Mutational analysis of a nanobody designed against a bacterial tetratricopeptide repeat protein

The target was a bacterial tetratricopeptide repeat protein, possibly a single domain of it, with the sequence: MLEDSTARQPLSNKEKRDLDVEIGFLEGLTKRDPQYVEALQLLGDNYTKRDRFHDGLTVDEHLSRLLPEDSMVYYNLACSYSLTDRIDESITALIKAVHLGYDDSQWMDTDPDLNNVRTDPRYQRIRRQLEVKFSSH

The starting nanobody (VHH), numbered sequentially rather than by an antibody scheme, was: EVQLVESGGRLVRTGGSLRLSCAASGSTSGISAYGWFRQAPGKEREVVALIILASGSTWHADFVKGRFTISRDNAKNTVYLQMNSLKPEDTAVYYCAALDRSVQEIYWGQGTQVTVSS

The two are predicted to dock like this:
């Protein structure tokens, strides 16, 4: 019965239109400057909000190459892999996010973008590693 | 916060020219890019032109290429859209957008109406 608490909310027609306009702006900017990190981050977020999960994954993979030491980038990459049903890759990215310092276990347990990976036994091993790291302080 | 105010939209005849302005005010130091968009009646809002401030790089949509030019006055925090050889299909509300990298937000103006009569 866990699925109900983390279900994604549907978008209104207005919200879809507003996101599509912003996506157009950000696509234009990032096409002209493919290393424009701040625009890429917003673009990935907007793709995910718009349910364009494969486009969001492409952006998050690019960001992981630009910022290979950023824990939040790998957390978002794990979310994009989860949303596209690439469970092995999601687990690997989440391990790296925790290694790099990601520590928000409450959000990790409730984030609807991780629903597909949360049932994998390897997820619980990651959670225990995070708890051990947090409690040693 | 950033406020964007467009101006210069009016009625012009086919073949005419018009210059739109977008003045940015407030906490503008984080603005890193501007765009011009338009929304014609019954259509979706579409990108017309973009400028990235750091490089000065510009882009124009194919449907306005050669006719419209985006430019910026660095000293006034103002971006312009020079529109030449106007056609009835250019009739739309024109919007300015700004990307603020410091807060990772996109700001929008309220729009200015351009009407091109045949």
């Amino acid at each position: 019965m866990l699925e109900d608490s983390t279900a994604r909310q549907p978008l209104s027609n207005k919200e879809k239109r507003d996101l599509d306009v912003e996506i157009g702006f950000l696509e234009g900017l990032t096409k002209r400057d493919p290393q424009y990190v701040e625009a890429l981050q917003l673009l990935g977020d907007n793709y995910t909000k718009r349910d364009r999960f494969h486009d969001g994954l492409t952006v998050d993979e690019h960001l992981s190459r630009l910022l290979p030491e950023d824990s939040m980038v790998y957390y978002n990459l794990a979310c994009s892999y989860s949303l596209t049903d690439r469970i092995d890759e999601s687990i690997t990215a989440l391990i790296k996010a925790v290694h790099l310092g990601y520590d928000d276990s409450q959000w990790m347990d409730t984030d609807p973008d991780l629903n597909n990976v949360r049932t994998d036994p390897r997820y619980q091993r990651i959670r225990r590693q995070l708890e051990v790291k947090f409690s040693s302080h | 916060e950033v406020q964007l105010v467009e101006s210069g939209g009016r009625l012009v005849r086919t073949g005419g020219s018009l210059r739109l302005s977008c003045a940015a005010s407030g906490s503008t130091s984080g603005i890193s890019a501007y765009g011009w968009f338009r929304q014609a009646p019954g259509k979706e809002r579409e990108v017309v032109a973009l400028i990235i401030l750091a490089s000065g790089s510009t882009w124009h949509a194919d449907f306005v290429k050669g006719r419209f030019t985006i430019s910026r006055d660095n000293a006034k925090n103002t971006v312009y859209l020079q529109m030449n050889s106007l056609k009835p299909e250019d009739t739309a509300v024109y919007y300015c957008a700004a990307l603020d990298r410091s807060v990772q937000e996109i700001y929008w103006g309220q729009g200015t109406q351009v009407t091109v009569s045949s």

All structures and binding outcomes were predicted by computer, and none was measured.

Following R101K in CDR3, the complex was predicted to be about as stable as that of the starting design, which remained the parent (the best design so far). Lysine lay against target E38 as arginine had, although binder I52 lost contact with target R32. The two long, cationic side chains seemed interchangeable beside this glutamate.

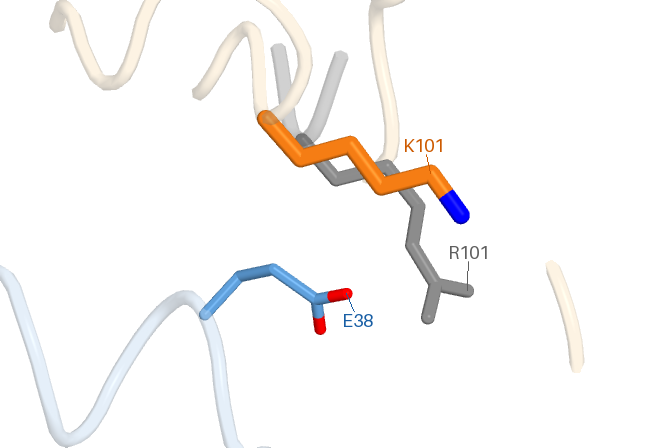
R101K and target E38, with the old side chain in gray, the new one in orange and the target residue in blue. Dashes in these pictures mark polar contacts in a single prediction; the description keeps to bonds found in a majority of the models.

If I106F were made in CDR3, binding would be compromised, according to the prediction. Isoleucine had fitted against target E22, F25 and L26, whereas the mutant could not be placed reliably on the target. A rigid aromatic ring may have been too bulky for this stretch of helix.

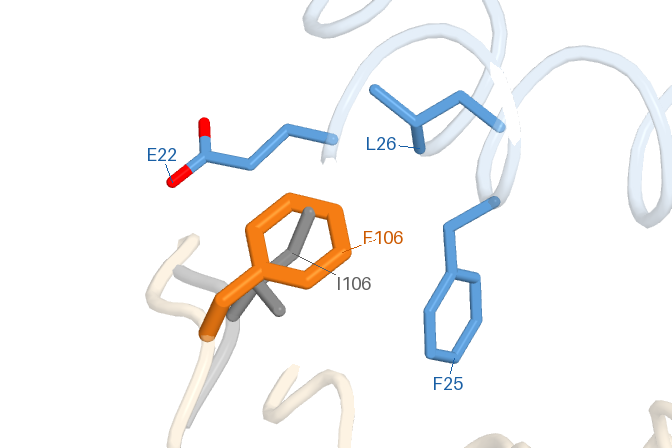
I106F with target E22, F25 and L26.

With S32P in CDR1, the binder was expected to bind less tightly than the parent. Serine had formed a hydrogen bond to target Y36, and the mutant had no well-defined binding mode. Proline lacks both a hydroxyl and a backbone NH and restricts loop geometry, any of which could have cost that bond.

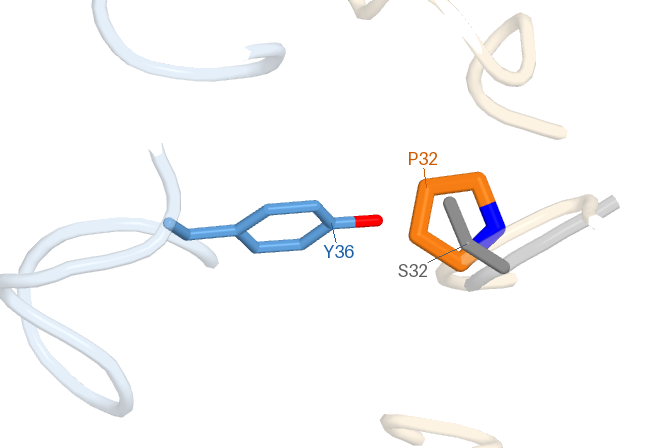
S32P, superimposed on the parent's pose, with target Y36.

With Q104L in place in CDR3, the binder was predicted to outbind the parent by a wide margin. Glutamine had hydrogen-bonded to target Q41 and touched L42. Leucine gave up that bond and rested against target E38 and L42, while binder A33 gained contact with target Y36. Nonpolar packing was apparently worth more here than a hydrogen bond for which water could compete. This design became the parent.

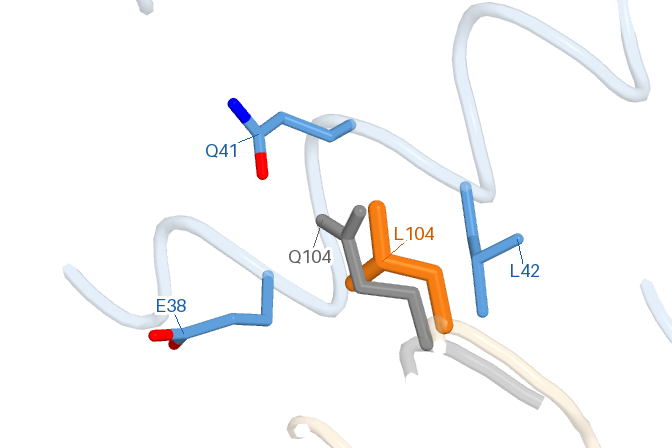
Q104L with target E38, Q41 and L42.

I52M in CDR2 left the modelled hold on the target far looser than the parent's. Methionine kept the isoleucine's contacts with target R32 and Y36 and added L29 and D33, but binder A33 parted from target Y36. The wider reach brought no net benefit, perhaps because a flexible chain costs more to order than a compact, branched one.

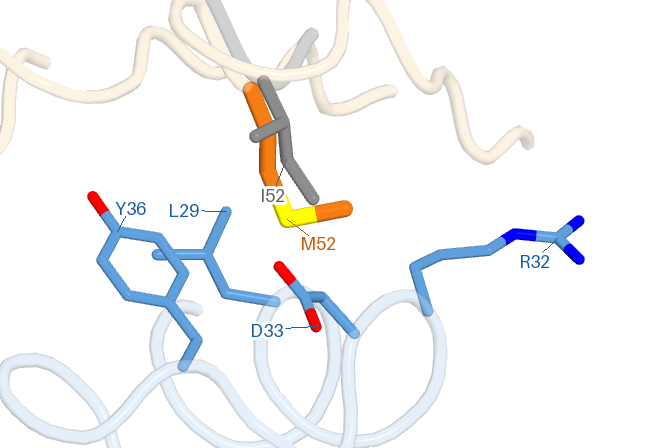
I52M with target L29, R32, D33 and Y36.

The A98E variant, altered in CDR3, was predicted to bind worse than the parent. Both alanine and glutamate only grazed target F25, and binder I106 gained contact with target L42, so the contacts did not explain the loss.

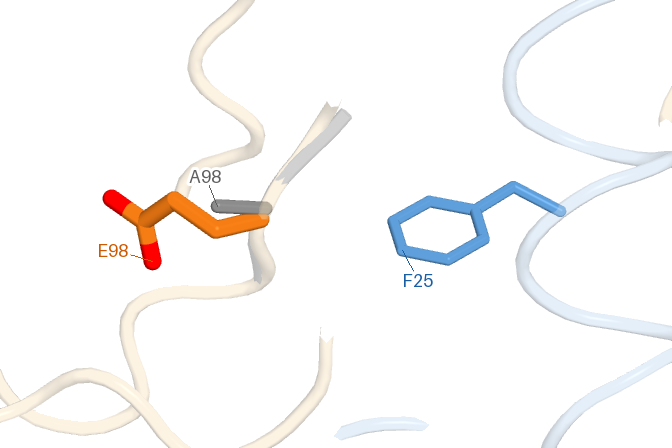
A98E with target F25.

Following A33S/R101S, in CDR1 and CDR3, the complex was computed to be more stable. Binder S33 retained the alanine's packing against target L29 and Y36 and added a hydrogen bond to Y36, while binder S101 still touched target E38. Contact with target L42 passed from binder L104 to I106. The new bond was a plausible contributor, but neither mutation was tested alone. Both were carried forward in the new parent.

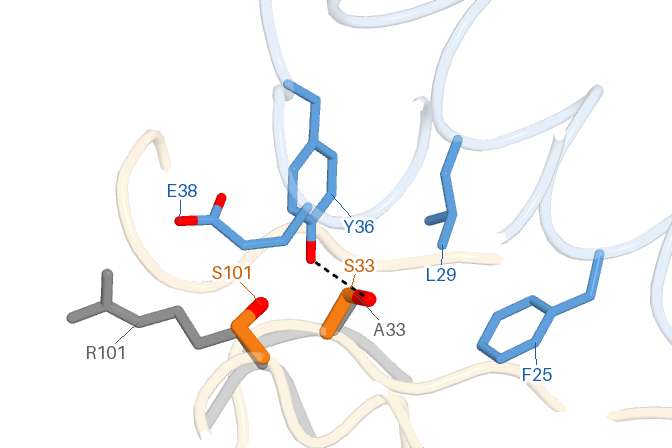
A33S/R101S with target F25, L29, Y36 and E38.

If S33E/G35N were made in CDR1, predicted binding would be severely compromised. In the parent, S33 had engaged target L29 and Y36, and G35 had scarcely reached target F25. The mutant sat differently, with E33 forming a salt bridge to target K96, N35 hydrogen-bonding to target H99, and both lying against that histidine. One or both of the larger side chains may not have fitted the original site.

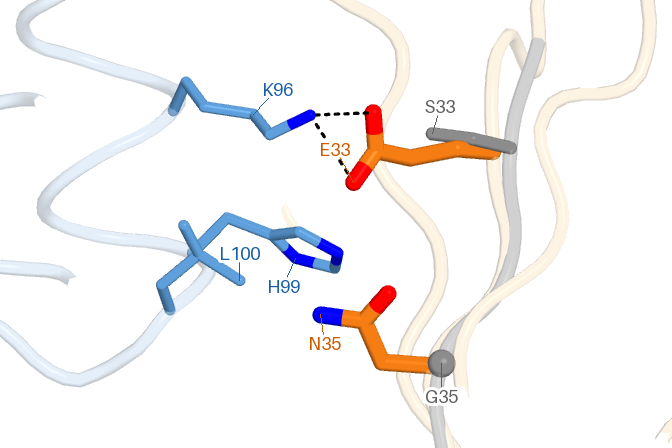
S33E/G35N with target K96, H99 and L100, the parent binder superimposed on the new pose.

With the reversion L104Q, the binder was expected to bind far less tightly than the parent. Leucine had leaned on target E38, whereas glutamine made only glancing contact with target E38, Q41 and L42 and did not recover its hydrogen bond. The exchange thus favored the nonpolar residue in both backgrounds, and L104 was kept.

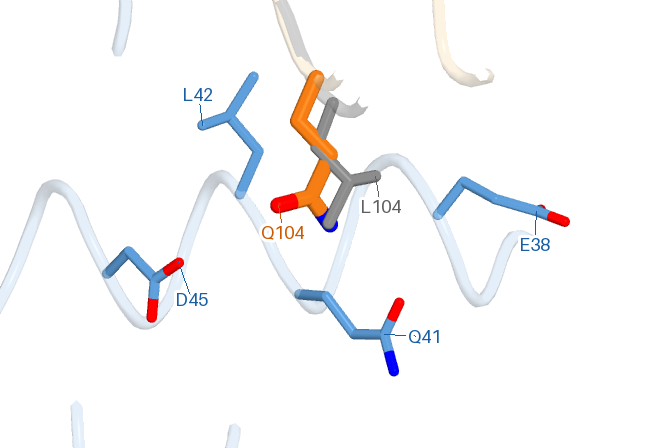
L104Q with target E38, Q41, L42 and D45.

With I106Y in place, the modelled binder fell far short of the parent. Tyrosine kept contact with target E22 and L42 and hydrogen-bonded to N46, but abandoned F25 and L26. Binder L104 regained target L42, while binder A97 and L99 lost target F25 and A39, respectively. Together with I106F, this suggested that an aromatic ring here disrupted the hydrophobic center of the interface.

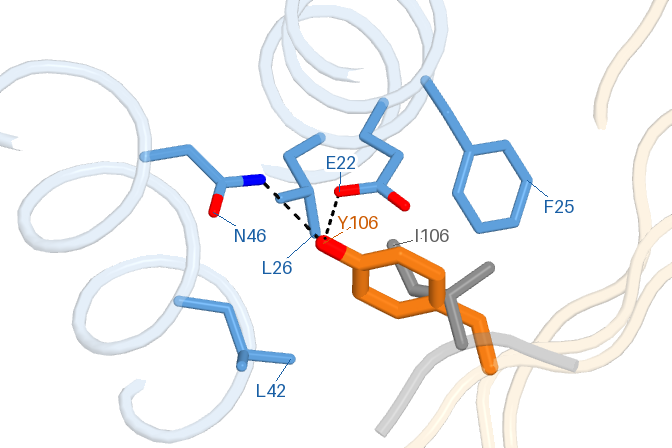
I106Y with target E22, F25, L26, L42 and N46.

I52R/A98H, in CDR2 and CDR3, left the predicted hold on the target much looser. Isoleucine had contacted target L29 and Y36 in this parent, and arginine exchanged L29 for D33. Histidine, like alanine, hardly met target F25. Loss of compact nonpolar packing at binder position 52 would be consistent with I52M, although the effects of the two mutations could not be separated.

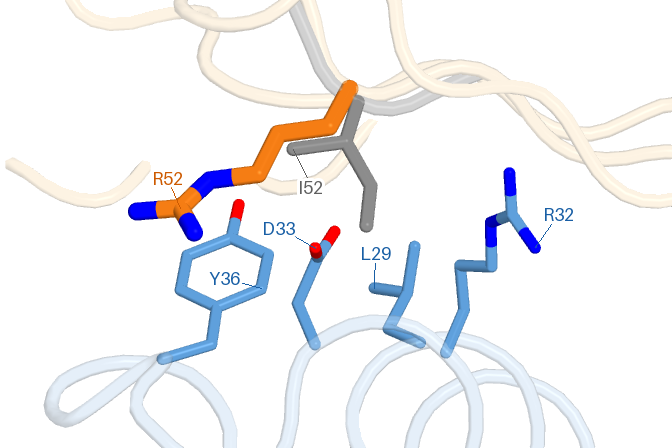
I52R with target L29, R32, D33 and Y36.

The L99I variant, altered in CDR3, was predicted to bind about as well as the parent, which was retained. Leucine had contacted target F25, Y36 and A39, whereas isoleucine contacted F25, L29 and L42. Target L42 also switched from binder I106 to L104. This hydrophobic patch seemed broad enough to accept either isomer.

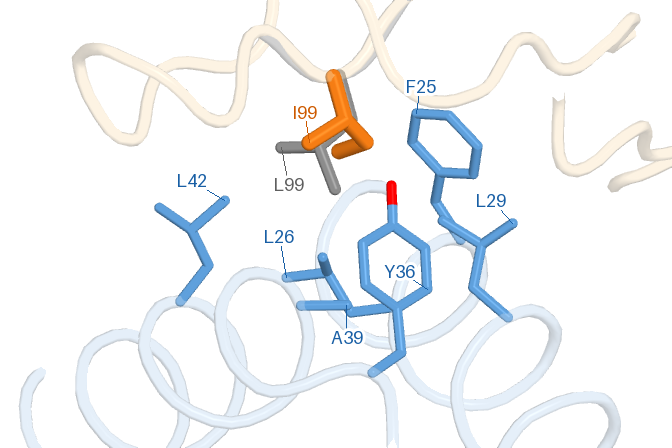
L99I with target F25, L26, L29, Y36, A39 and L42.

Following S33I, the complex was computed to be far less stable. Serine had nestled against target L29 and Y36 and hydrogen-bonded to the latter, but no dependable placement emerged for the mutant. Because alanine had been accommodated without that bond, the bulk of isoleucine was a likelier cause than the missing hydroxyl alone.

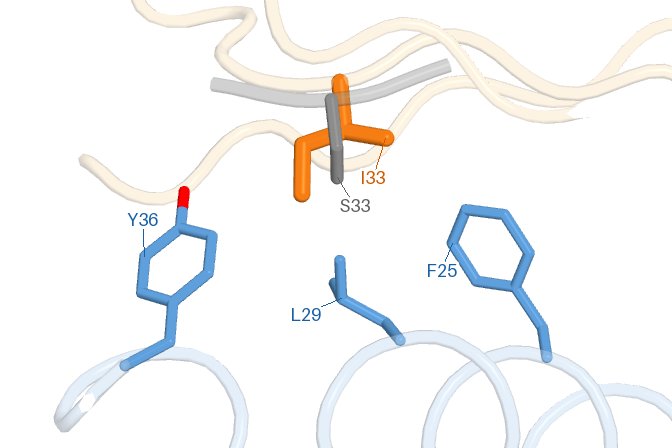
S33I with target F25, L29 and Y36.

If A97F were made at the base of CDR3, binding would be expected to suffer. Phenylalanine kept the alanine's contact with target F25 and reached V21, while binder V47 and W108 gained target G24 and D18, respectively. Framework F37, however, lost target F25, suggesting that the new ring displaced a useful aromatic contact.

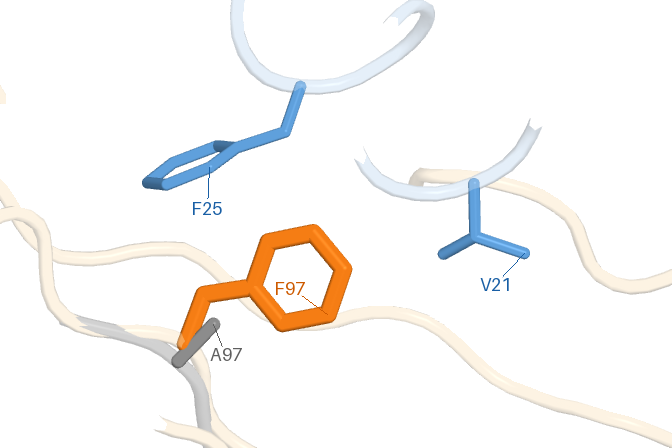
A97F with target V21 and F25.

With E105R in CDR3, the binder was expected to bind more tightly, and this design became the parent. Neither side chain did more than brush target L42, so direct contacts did not account for the gain. The charge reversal may have improved longer-range attraction to acidic target residues such as E22 and E38.

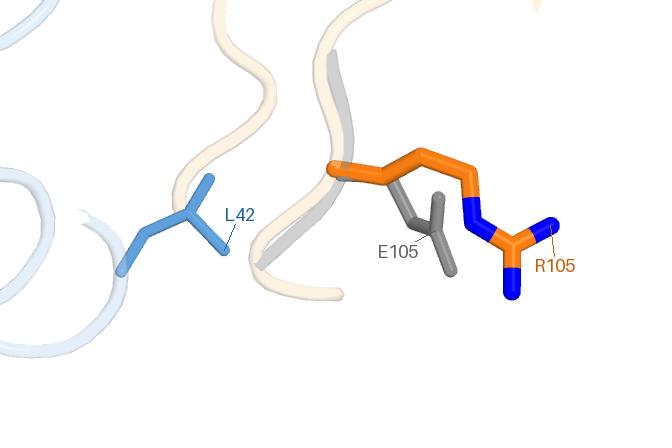
E105R with target L42.

With S32F/S101Y in place, in CDR1 and CDR3, the binder was predicted to underperform the parent greatly. Binder S32 had touched and hydrogen-bonded to target Y36, and binder S101 had adjoined target E38. The mutant's position on the target was uncertain. Either ring could have crowded the interface, and phenylalanine also removed a hydroxyl beside target Y36.

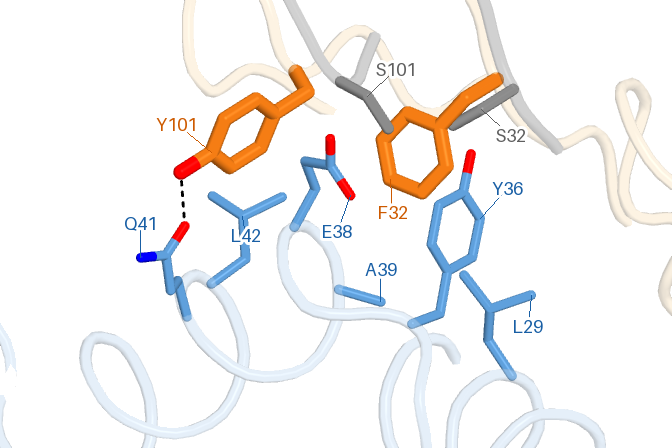
S32F/S101Y with target L29, Y36, E38, A39, Q41 and L42.

The best design overall carried A33S/R101S/Q104L/E105R. It had a confidently modelled interface and was predicted to bind far better than the starting design.

Its sequence was: EVQLVESGGRLVRTGGSLRLSCAASGSTSGISSYGWFRQAPGKEREVVALIILASGSTWHADFVKGRFTISRDNAKNTVYLQMNSLKPEDTAVYYCAALDSSVLRIYWGQGTQVTVSS

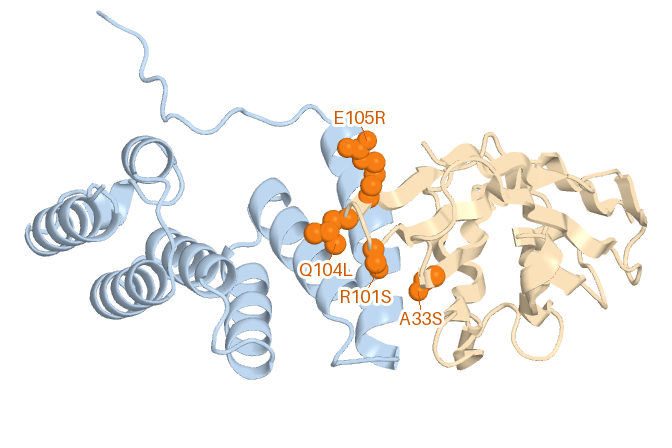
The final complex, with the target in pale blue, the binder in pale orange and side chains that differ from the start as orange spheres.

Taken together, the predictions favored a binder that covered the hydrophobic helical surface formed by target V21, F25, L26, L29, A39 and L42 with closely fitting nonpolar side chains. Binder A97, L99 and I106 in CDR3, L50 in CDR2 and framework F37 surrounded target F25, while binder I52 bridged target L29 and Y36. Framework R45 and W108 against target V21, and CDR2 W59 against target R32, extended the interface but were not varied.

The preferred binder residues were isoleucine at 52 and 106, leucine or isoleucine at 99, and alanine at 97 and 98. Leucine rather than glutamine at 104 gave the largest predicted gain, and arginine was favored over glutamate at 105. Serines at 32 and 33 supplied small hydrogen-bonding partners for target Y36, whereas position 101, beside target E38, accommodated arginine, lysine or serine.

The predictions disfavored aromatic rings at binder positions 97 and 106, proline at 32, bulk at 33, methionine at 52 and glutamate at 98. S33E/G35N, I52R/A98H and S32F/S101Y were disfavored as pairs. Larger side chains often added contacts while lowering predicted affinity, so preserving the fit around target F25 and Y36 appeared to matter more than reaching new residues.